The target was a response regulatory domain-containing protein from Candidatus Campbellbacteria.

Target sequence: MKKTILIIEDFAELLRLWKKLLSNEAFVLTAETLQQAEELFQRHKKEIDLIAVDGEVNGPVNNTVILIKKITEEFPSAKILAISGDDNNNKILINAGCGHSVTKPDTWKKIAELLA

Starting minibinder sequence: MRRLDVTVSSSDSTARAVVEEDGDRVRLVATFVTDGRERRREIDGTTLRDVAKEYIRAYLDSGGEDRVPAVAGLFLTAFARSPAPEARVTRTVD

Computed backbone of the complex, before any changes:
Amino acid sequence: MKKTILIIEDFAELLRLWKKLLSNEAFVLTAETLQQAEELFQRHKKEIDLIAVDGEVNGPVNNTVILIKKITEEFPSAKILAISGDDNNNKILINAGCGHSVTKPDTWKKIAELLA
Amino acid sequence: MRRLDVTVSSSDSTARAVVEEDGDRVRLVATFVTDGRERRREIDGTTLRDVAKEYIRAYLDSGGEDRVPAVAGLFLTAFARSPAPEARVTRTVD
Repeated sequence: MKKTILIIEDFAELLRLWKKLLSNEAFVLTAETLQQAEELFQRHKKEIDLIAVDGEVNGPVNNTVILIKKITEEFPSAKILAISGDDNNNKILINAGCGHSVTKPDTWKKIAELLA
Repeated sequence: MRRLDVTVSSSDSTARAVVEEDGDRVRLVATFVTDGRERRREIDGTTLRDVAKEYIRAYLDSGGEDRVPAVAGLFLTAFARSPAPEARVTRTVD
């Protein structure tokens, strides 16, 4: 039985690559904008097992903090993985509600680990 | 000038990607060795992001069955979004 993940990232080719790498382990929903992410979260929140979110989506660094706080408020048991380039940015995303963090090259392995 | 040199290996295959960015001139040379066969790809562009995009598109268009060149693509995309002037990476995958 495959689990469902939502990956939020503005680089479409990277999303395609992650989806390919994870296709045997999960159903992958992808969002390229914060608005798409909100819509997919609201539509699928009862089905989503993990949310992986870049700290930067078509805007300044950590512009996903508001979305993360909203998800945490509406779905406190949600597993949220922060995708960030450095430790300081990871601290900000963790304070917003992410329970886990990872860098881009290791994201697919971390997702697989968290779904196991 | 920015430069990434990444090598990703498994028991069966190896991918190497070397990309250099000099202003608006970006050149990637990628090699993929599997079953004793070598395939080489050169990609030119104006930004690291565009070159990374083309690398990933070519990988997916070829069927995308070996994860070794996919992992090299992940490092390429991370470098495209990094301020670091250079990086050298060696990674083994199973």

Binding was never measured; every structure and outcome described here is a computational prediction.

The first step changed binder phenylalanine 75 to glutamine, in helix 2, where the ring had rested on target Pro105. The change was predicted to destabilize the complex, so the starting design remained the reference, the best design so far and the basis for the next step. Gln75 still met Pro105, but binder Leu74 lost target Leu21 and Trp108 while gaining Trp18. A polar amide probably covered the proline less well than an aromatic ring.

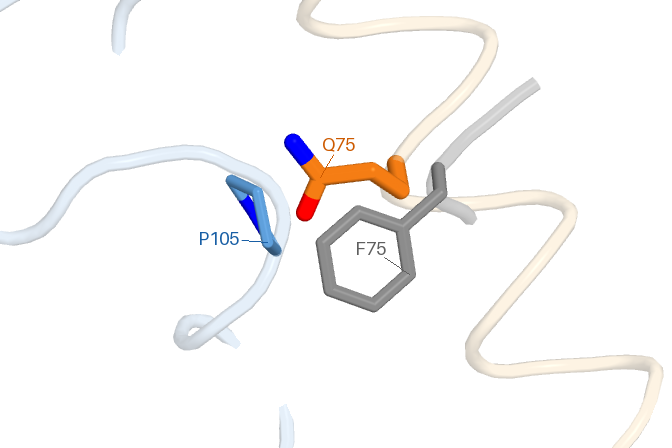
Phenylalanine 75 to glutamine beside target Pro105, with the old side chain gray, the new one orange and the target blue. The close-ups each come from a single predicted structure, whose polar contacts are dashed; the text follows the consensus of the predictions, so the two can differ.

The next step changed arginine 49 to isoleucine and isoleucine 56 to methionine in binder helix 1. Arg49 had lain against target Phe11, and Ile56 against target Glu13 and Leu17. Predicted affinity fell sharply, and both changes were discarded. Ile49 made no lasting contact, while Met56 kept the old partners and added target Leu14. Uncovering Phe11 may have been costly, but the two effects could not be separated.

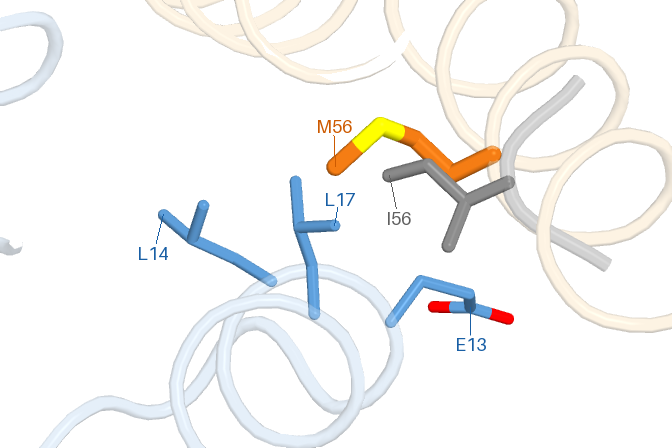
Isoleucine 56 to methionine, with target Glu13, Leu14 and Leu17.

In helix 2, threonine 77 to phenylalanine replaced a small residue touching target Phe11. This form was predicted to grip the target less tightly and was set aside. Phe77 reached target Leu14 as well as Phe11, but binder Leu60 lost target Lys20 and binder Leu74 lost target Leu21. The large ring may have disturbed the fit of both helices.

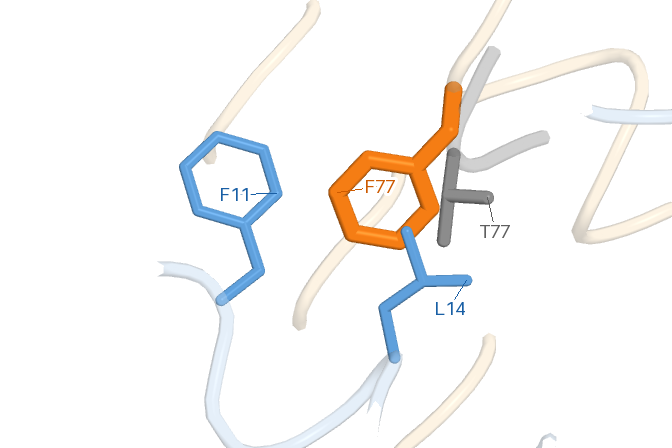
Threonine 77 to phenylalanine, with target Phe11 and Leu14.

Arginine 57 to glutamine was then paired with leucine 74 to serine. Binder Arg57 had formed a salt bridge with target Glu13 near the like-charged Arg16, and Leu74 had nestled among target Leu17, Leu21, Pro105 and Trp108. With these changes the modelled complex weakened, and the reference stood. Gln57 hydrogen-bonded to Arg16, while Ser74 retained only Pro105. The lost salt bridge, the lost nonpolar packing or both could have been responsible.

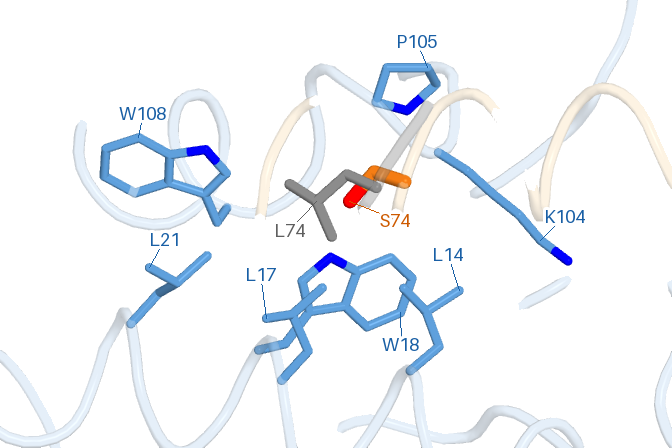
Leucine 74 to serine, with target residues including Leu17, Leu21, Pro105 and Trp108.

Leucine 74 to isoleucine altered the same binder residue on its own, amid the same hydrophobic partners. The variant showed roughly equal predicted affinity and was not adopted. Ile74 exchanged target Leu21 for Leu14 and kept the rest, suggesting that this patch tolerated different branching in a nonpolar side chain of the same size.

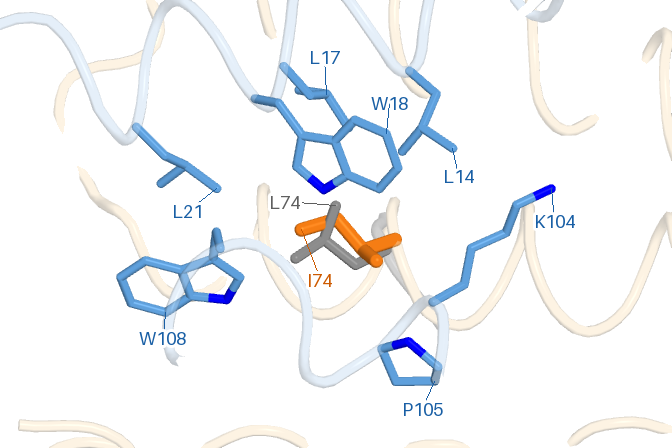
Leucine 74 to isoleucine, with target residues including Leu14, Leu17, Pro105 and Trp108.

Leucine 74 to methionine again replaced the side chain facing target Leu17, Leu21, Pro105 and Trp108. The change stabilized the predicted complex, and this design became the reference. Met74 traded Leu21 for target Trp18, perhaps because a flexible, unbranched chain fitted the patch better. Elsewhere, binder Arg49 gained a salt bridge with target Asp10, and binder Arg81 a hydrogen bond to the backbone of target Glu56, which may also have helped.

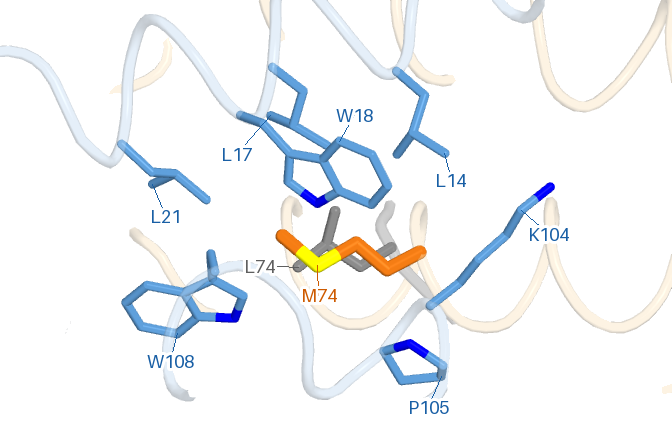
Leucine 74 to methionine, with target residues including Leu17, Trp18, Pro105 and Trp108.

Arginine 81 to tyrosine followed in helix 2. Besides that backbone bond, the arginine had formed salt bridges with target Asp10 and Asp54, close to the positive Lys104. Computed affinity slipped, and the change was dropped. Tyr81 touched only target Phe11, and binder Arg49 lost its hold on Asp10 and Phe11. The ring apparently gave up the charge pairs while also displacing a neighbour.

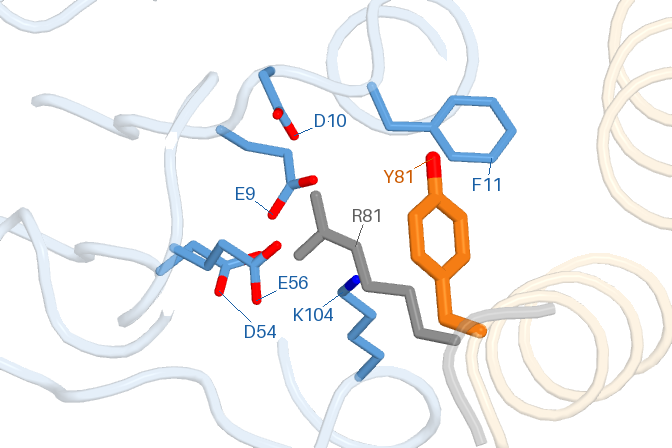
Arginine 81 to tyrosine, with target residues including Asp10, Phe11, Asp54 and Glu56.

In helix 1, leucine 60 to arginine replaced a residue lying across target Arg16 and Leu17. This form was expected to hold the target far less tightly and was not kept. Arg60 still touched Leu17 but brought a positive charge close to Arg16, and binder Met74 lost its own contact with Leu17. Repulsion and poorer packing likely outweighed a new salt bridge between binder Glu65 and target Lys20.

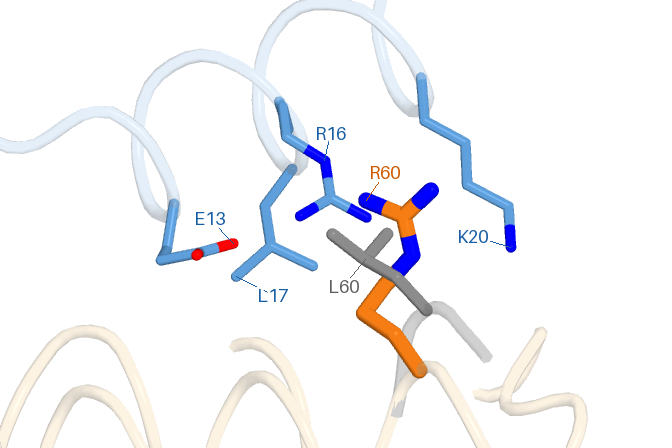
Leucine 60 to arginine, with target Glu13, Arg16, Leu17 and Lys20.

Phenylalanine 75 to leucine revisited the binder ring over target Pro105. Owing to this change the predicted complex weakened, so phenylalanine stayed. Leu75 also touched Pro105, and the contacts offered no explanation. Together with the glutamine result, this suggested that the proline favored a flat aromatic face over hydrophobicity alone.

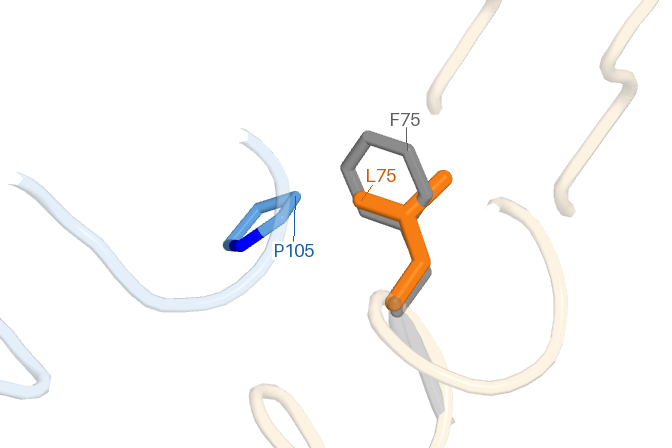
Phenylalanine 75 to leucine, with target Pro105.

Threonine 77 to alanine altered the helix 2 residue adjoining target Phe11. The variant gained predicted affinity and became the reference, carrying Met74 with it. Although smaller, Ala77 touched both Phe11 and target Leu14, while binder Arg49 lost its salt bridge with target Asp10. Since phenylalanine had reached the same partners and fared worse, the benefit probably came from a small nonpolar group letting the helix sit closer.

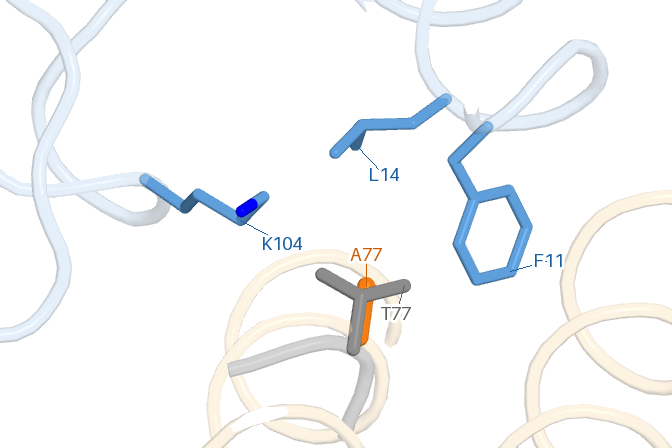
Threonine 77 to alanine, with target Phe11, Leu14 and Lys104.

Methionine 74 to glutamate replaced the binder side chain set among target Leu17, Trp18, Pro105 and Trp108. The change destabilized the modelled complex and was discarded. Glu74 hydrogen-bonded to Trp18 and the Trp108 backbone and still lay against Pro105 and Trp108, but lost Leu17. These bonds probably could not repay the cost of removing water from a charge in a hydrophobic site.

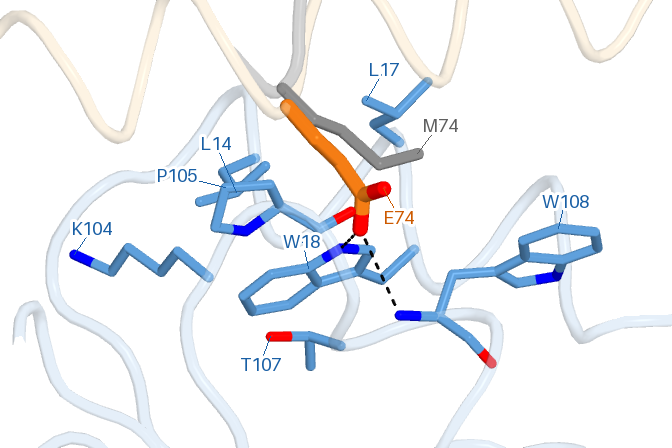
Methionine 74 to glutamate, with target residues including Leu17, Trp18, Pro105 and Trp108.

The next step combined arginine 81 to asparagine with arginine 91 to alanine. In the reference, binder Arg81 paired with target Asp10, Asp54 and Glu56, and binder Arg91, on strand 5, with target Asp106. Predicted affinity declined, and both arginines were retained. Asn81 only grazed target Lys104, and Ala91 had no stable partner. Losing the salt bridges with little in their place was the likely cause, though neither change was tested alone.

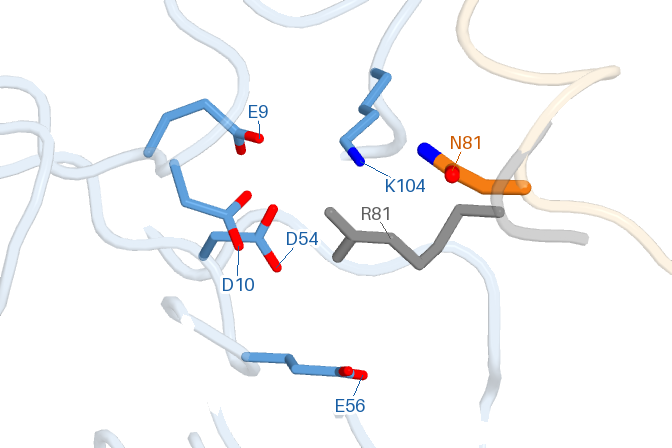
Arginine 81 to asparagine, with target residues including Asp10, Asp54, Glu56 and Lys104.

Alanine 77 to lysine came together with arginine 81 to lysine. Ala77 had sat against target Phe11 and Leu14, and Arg81 in the target's acidic cluster. This form was predicted to grip much less tightly, leaving the reference in place. Lys77 formed a salt bridge with target Glu9 but lost Leu14, and Lys81 kept none of the arginine's salt bridges. Both lay near target Lys104, so repulsion may have compounded the losses.

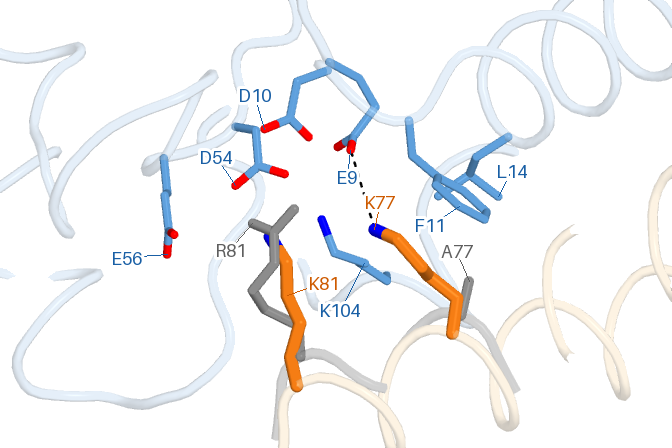
Arginine 81 to lysine and alanine 77 to lysine, with target residues including Glu9, Phe11, Asp54 and Lys104.

Arginine 67 to alanine shortened a helix 2 residue that leaned on target Trp108. The computed complex stayed about as stable as before, and the change was not carried forward. Ala67 still touched Trp108, implying that neither the long side chain nor its charge contributed much there.

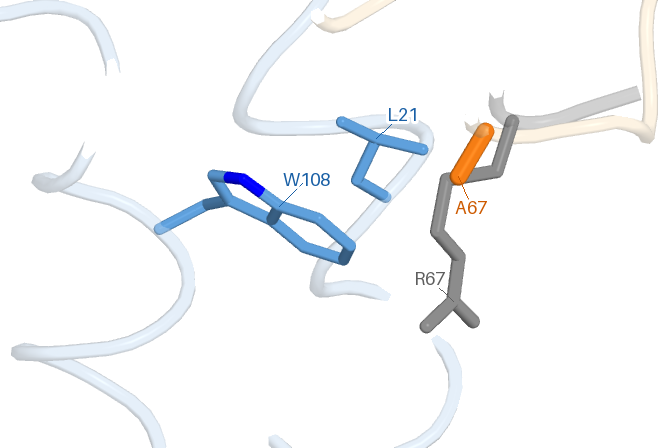
Arginine 67 to alanine, with target Leu21 and Trp108.

Alanine 70 to tryptophan enlarged a helix 2 residue in contact with target Leu17. Predicted affinity was roughly level with that of the reference, which was kept. Trp70 spread over target Leu17, Lys20 and Leu21, but binder Tyr59 lost Leu17, and the backbone of binder Gly63 lost its hydrogen bond to Lys20. The gains and losses may have cancelled.

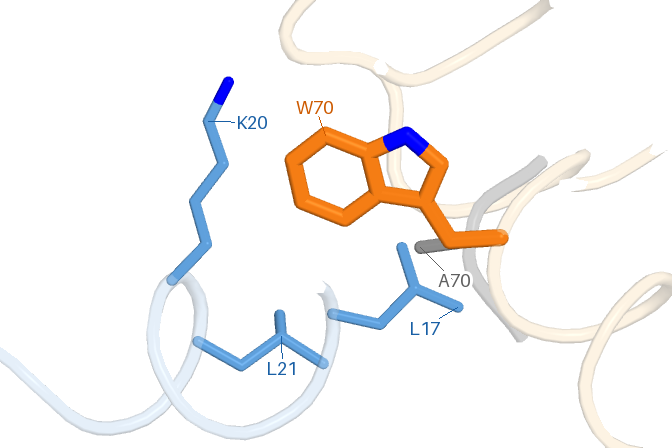
Alanine 70 to tryptophan, with target Leu17, Lys20 and Leu21.

Arginine 81 to leucine replaced the binder's partner for target Asp10, Asp54 and Glu56. The change left the predicted stability of the complex essentially unaltered and was not adopted. Leu81 lay against target Phe11 and Lys104, and binder Arg49 kept the Phe11 contact it had lost in the tyrosine variant. Nonpolar packing and relief from repulsion by Lys104 plausibly offset the missing salt bridges.

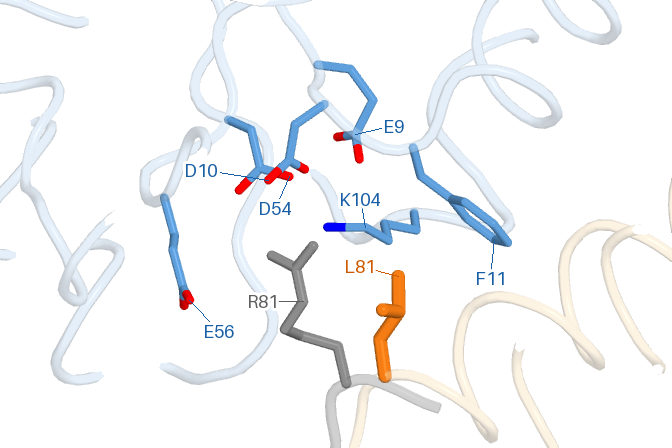
Arginine 81 to leucine, with target residues including Asp10, Phe11, Glu56 and Lys104.

Lysine 53 to alanine was combined with serine 82 to arginine. Binder Lys53, in helix 1, had touched target Phe11 and Glu13, whereas Ser82, in the loop after helix 2, had no consistent contact. Predicted affinity climbed, and this design became the reference. Ala53 preserved both contacts, and Arg82 formed a salt bridge with target Glu56. The new charge pair may have helped, as may closer packing of binder Arg57 on Glu13, but neither change could be credited alone.

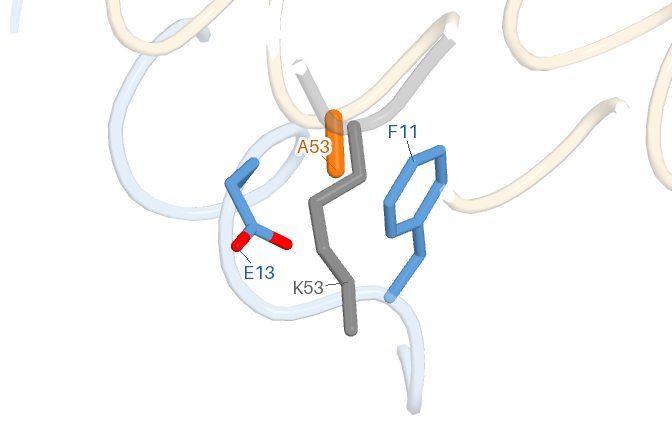
Lysine 53 to alanine, with target Phe11 and Glu13.

That design was the best overall, with a confidently modelled interface and far better predicted binding than the start. It carried lysine 53 to alanine, leucine 74 to methionine, threonine 77 to alanine and serine 82 to arginine.

Final sequence: MRRLDVTVSSSDSTARAVVEEDGDRVRLVATFVTDGRERRREIDGTTLRDVAAEYIRAYLDSGGEDRVPAVAGMFLAAFARRPAPEARVTRTVD

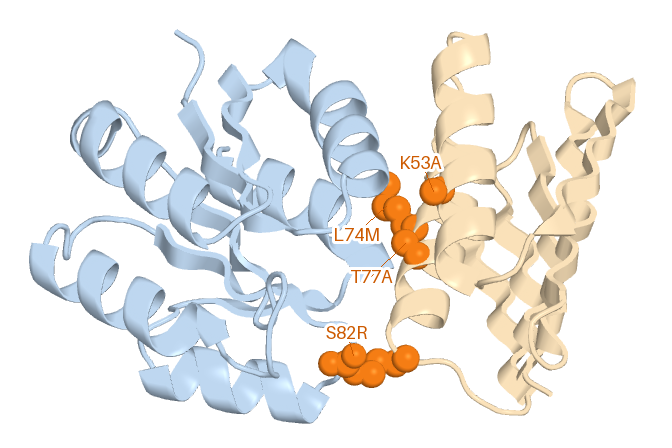
The whole final complex, with the target pale blue, the binder pale orange and the side chains that differ from the start as orange spheres.

The predictions favored a binder whose two helices covered the target's hydrophobic surface of Phe11, Leu14, Leu17, Trp18, Pro105 and Trp108. On helix 2, position 74 called for a sizeable nonpolar chain, with methionine the best tried, position 75 for the aromatic phenylalanine, and position 77 for the small alanine. On helix 1, leucine suited position 60, and Arg49 and Ile56 were best left in place, although they were only tested together. Binder positions 67 and 70 tolerated large differences in size.

Around this core, the favored design set binder Arg57 against target Glu13, Arg81 against target Asp10, Asp54 and Glu56, Arg82 against target Glu56, and Arg91 against target Asp106. The separate worth of most of these pairs remained unknown, and leucine served about as well as arginine at position 81. The predictions argued against charged residues in the hydrophobic patch, bulky rings at binder positions 77 and 81, and added positive charge beside target Arg16 or, less certainly, Lys104.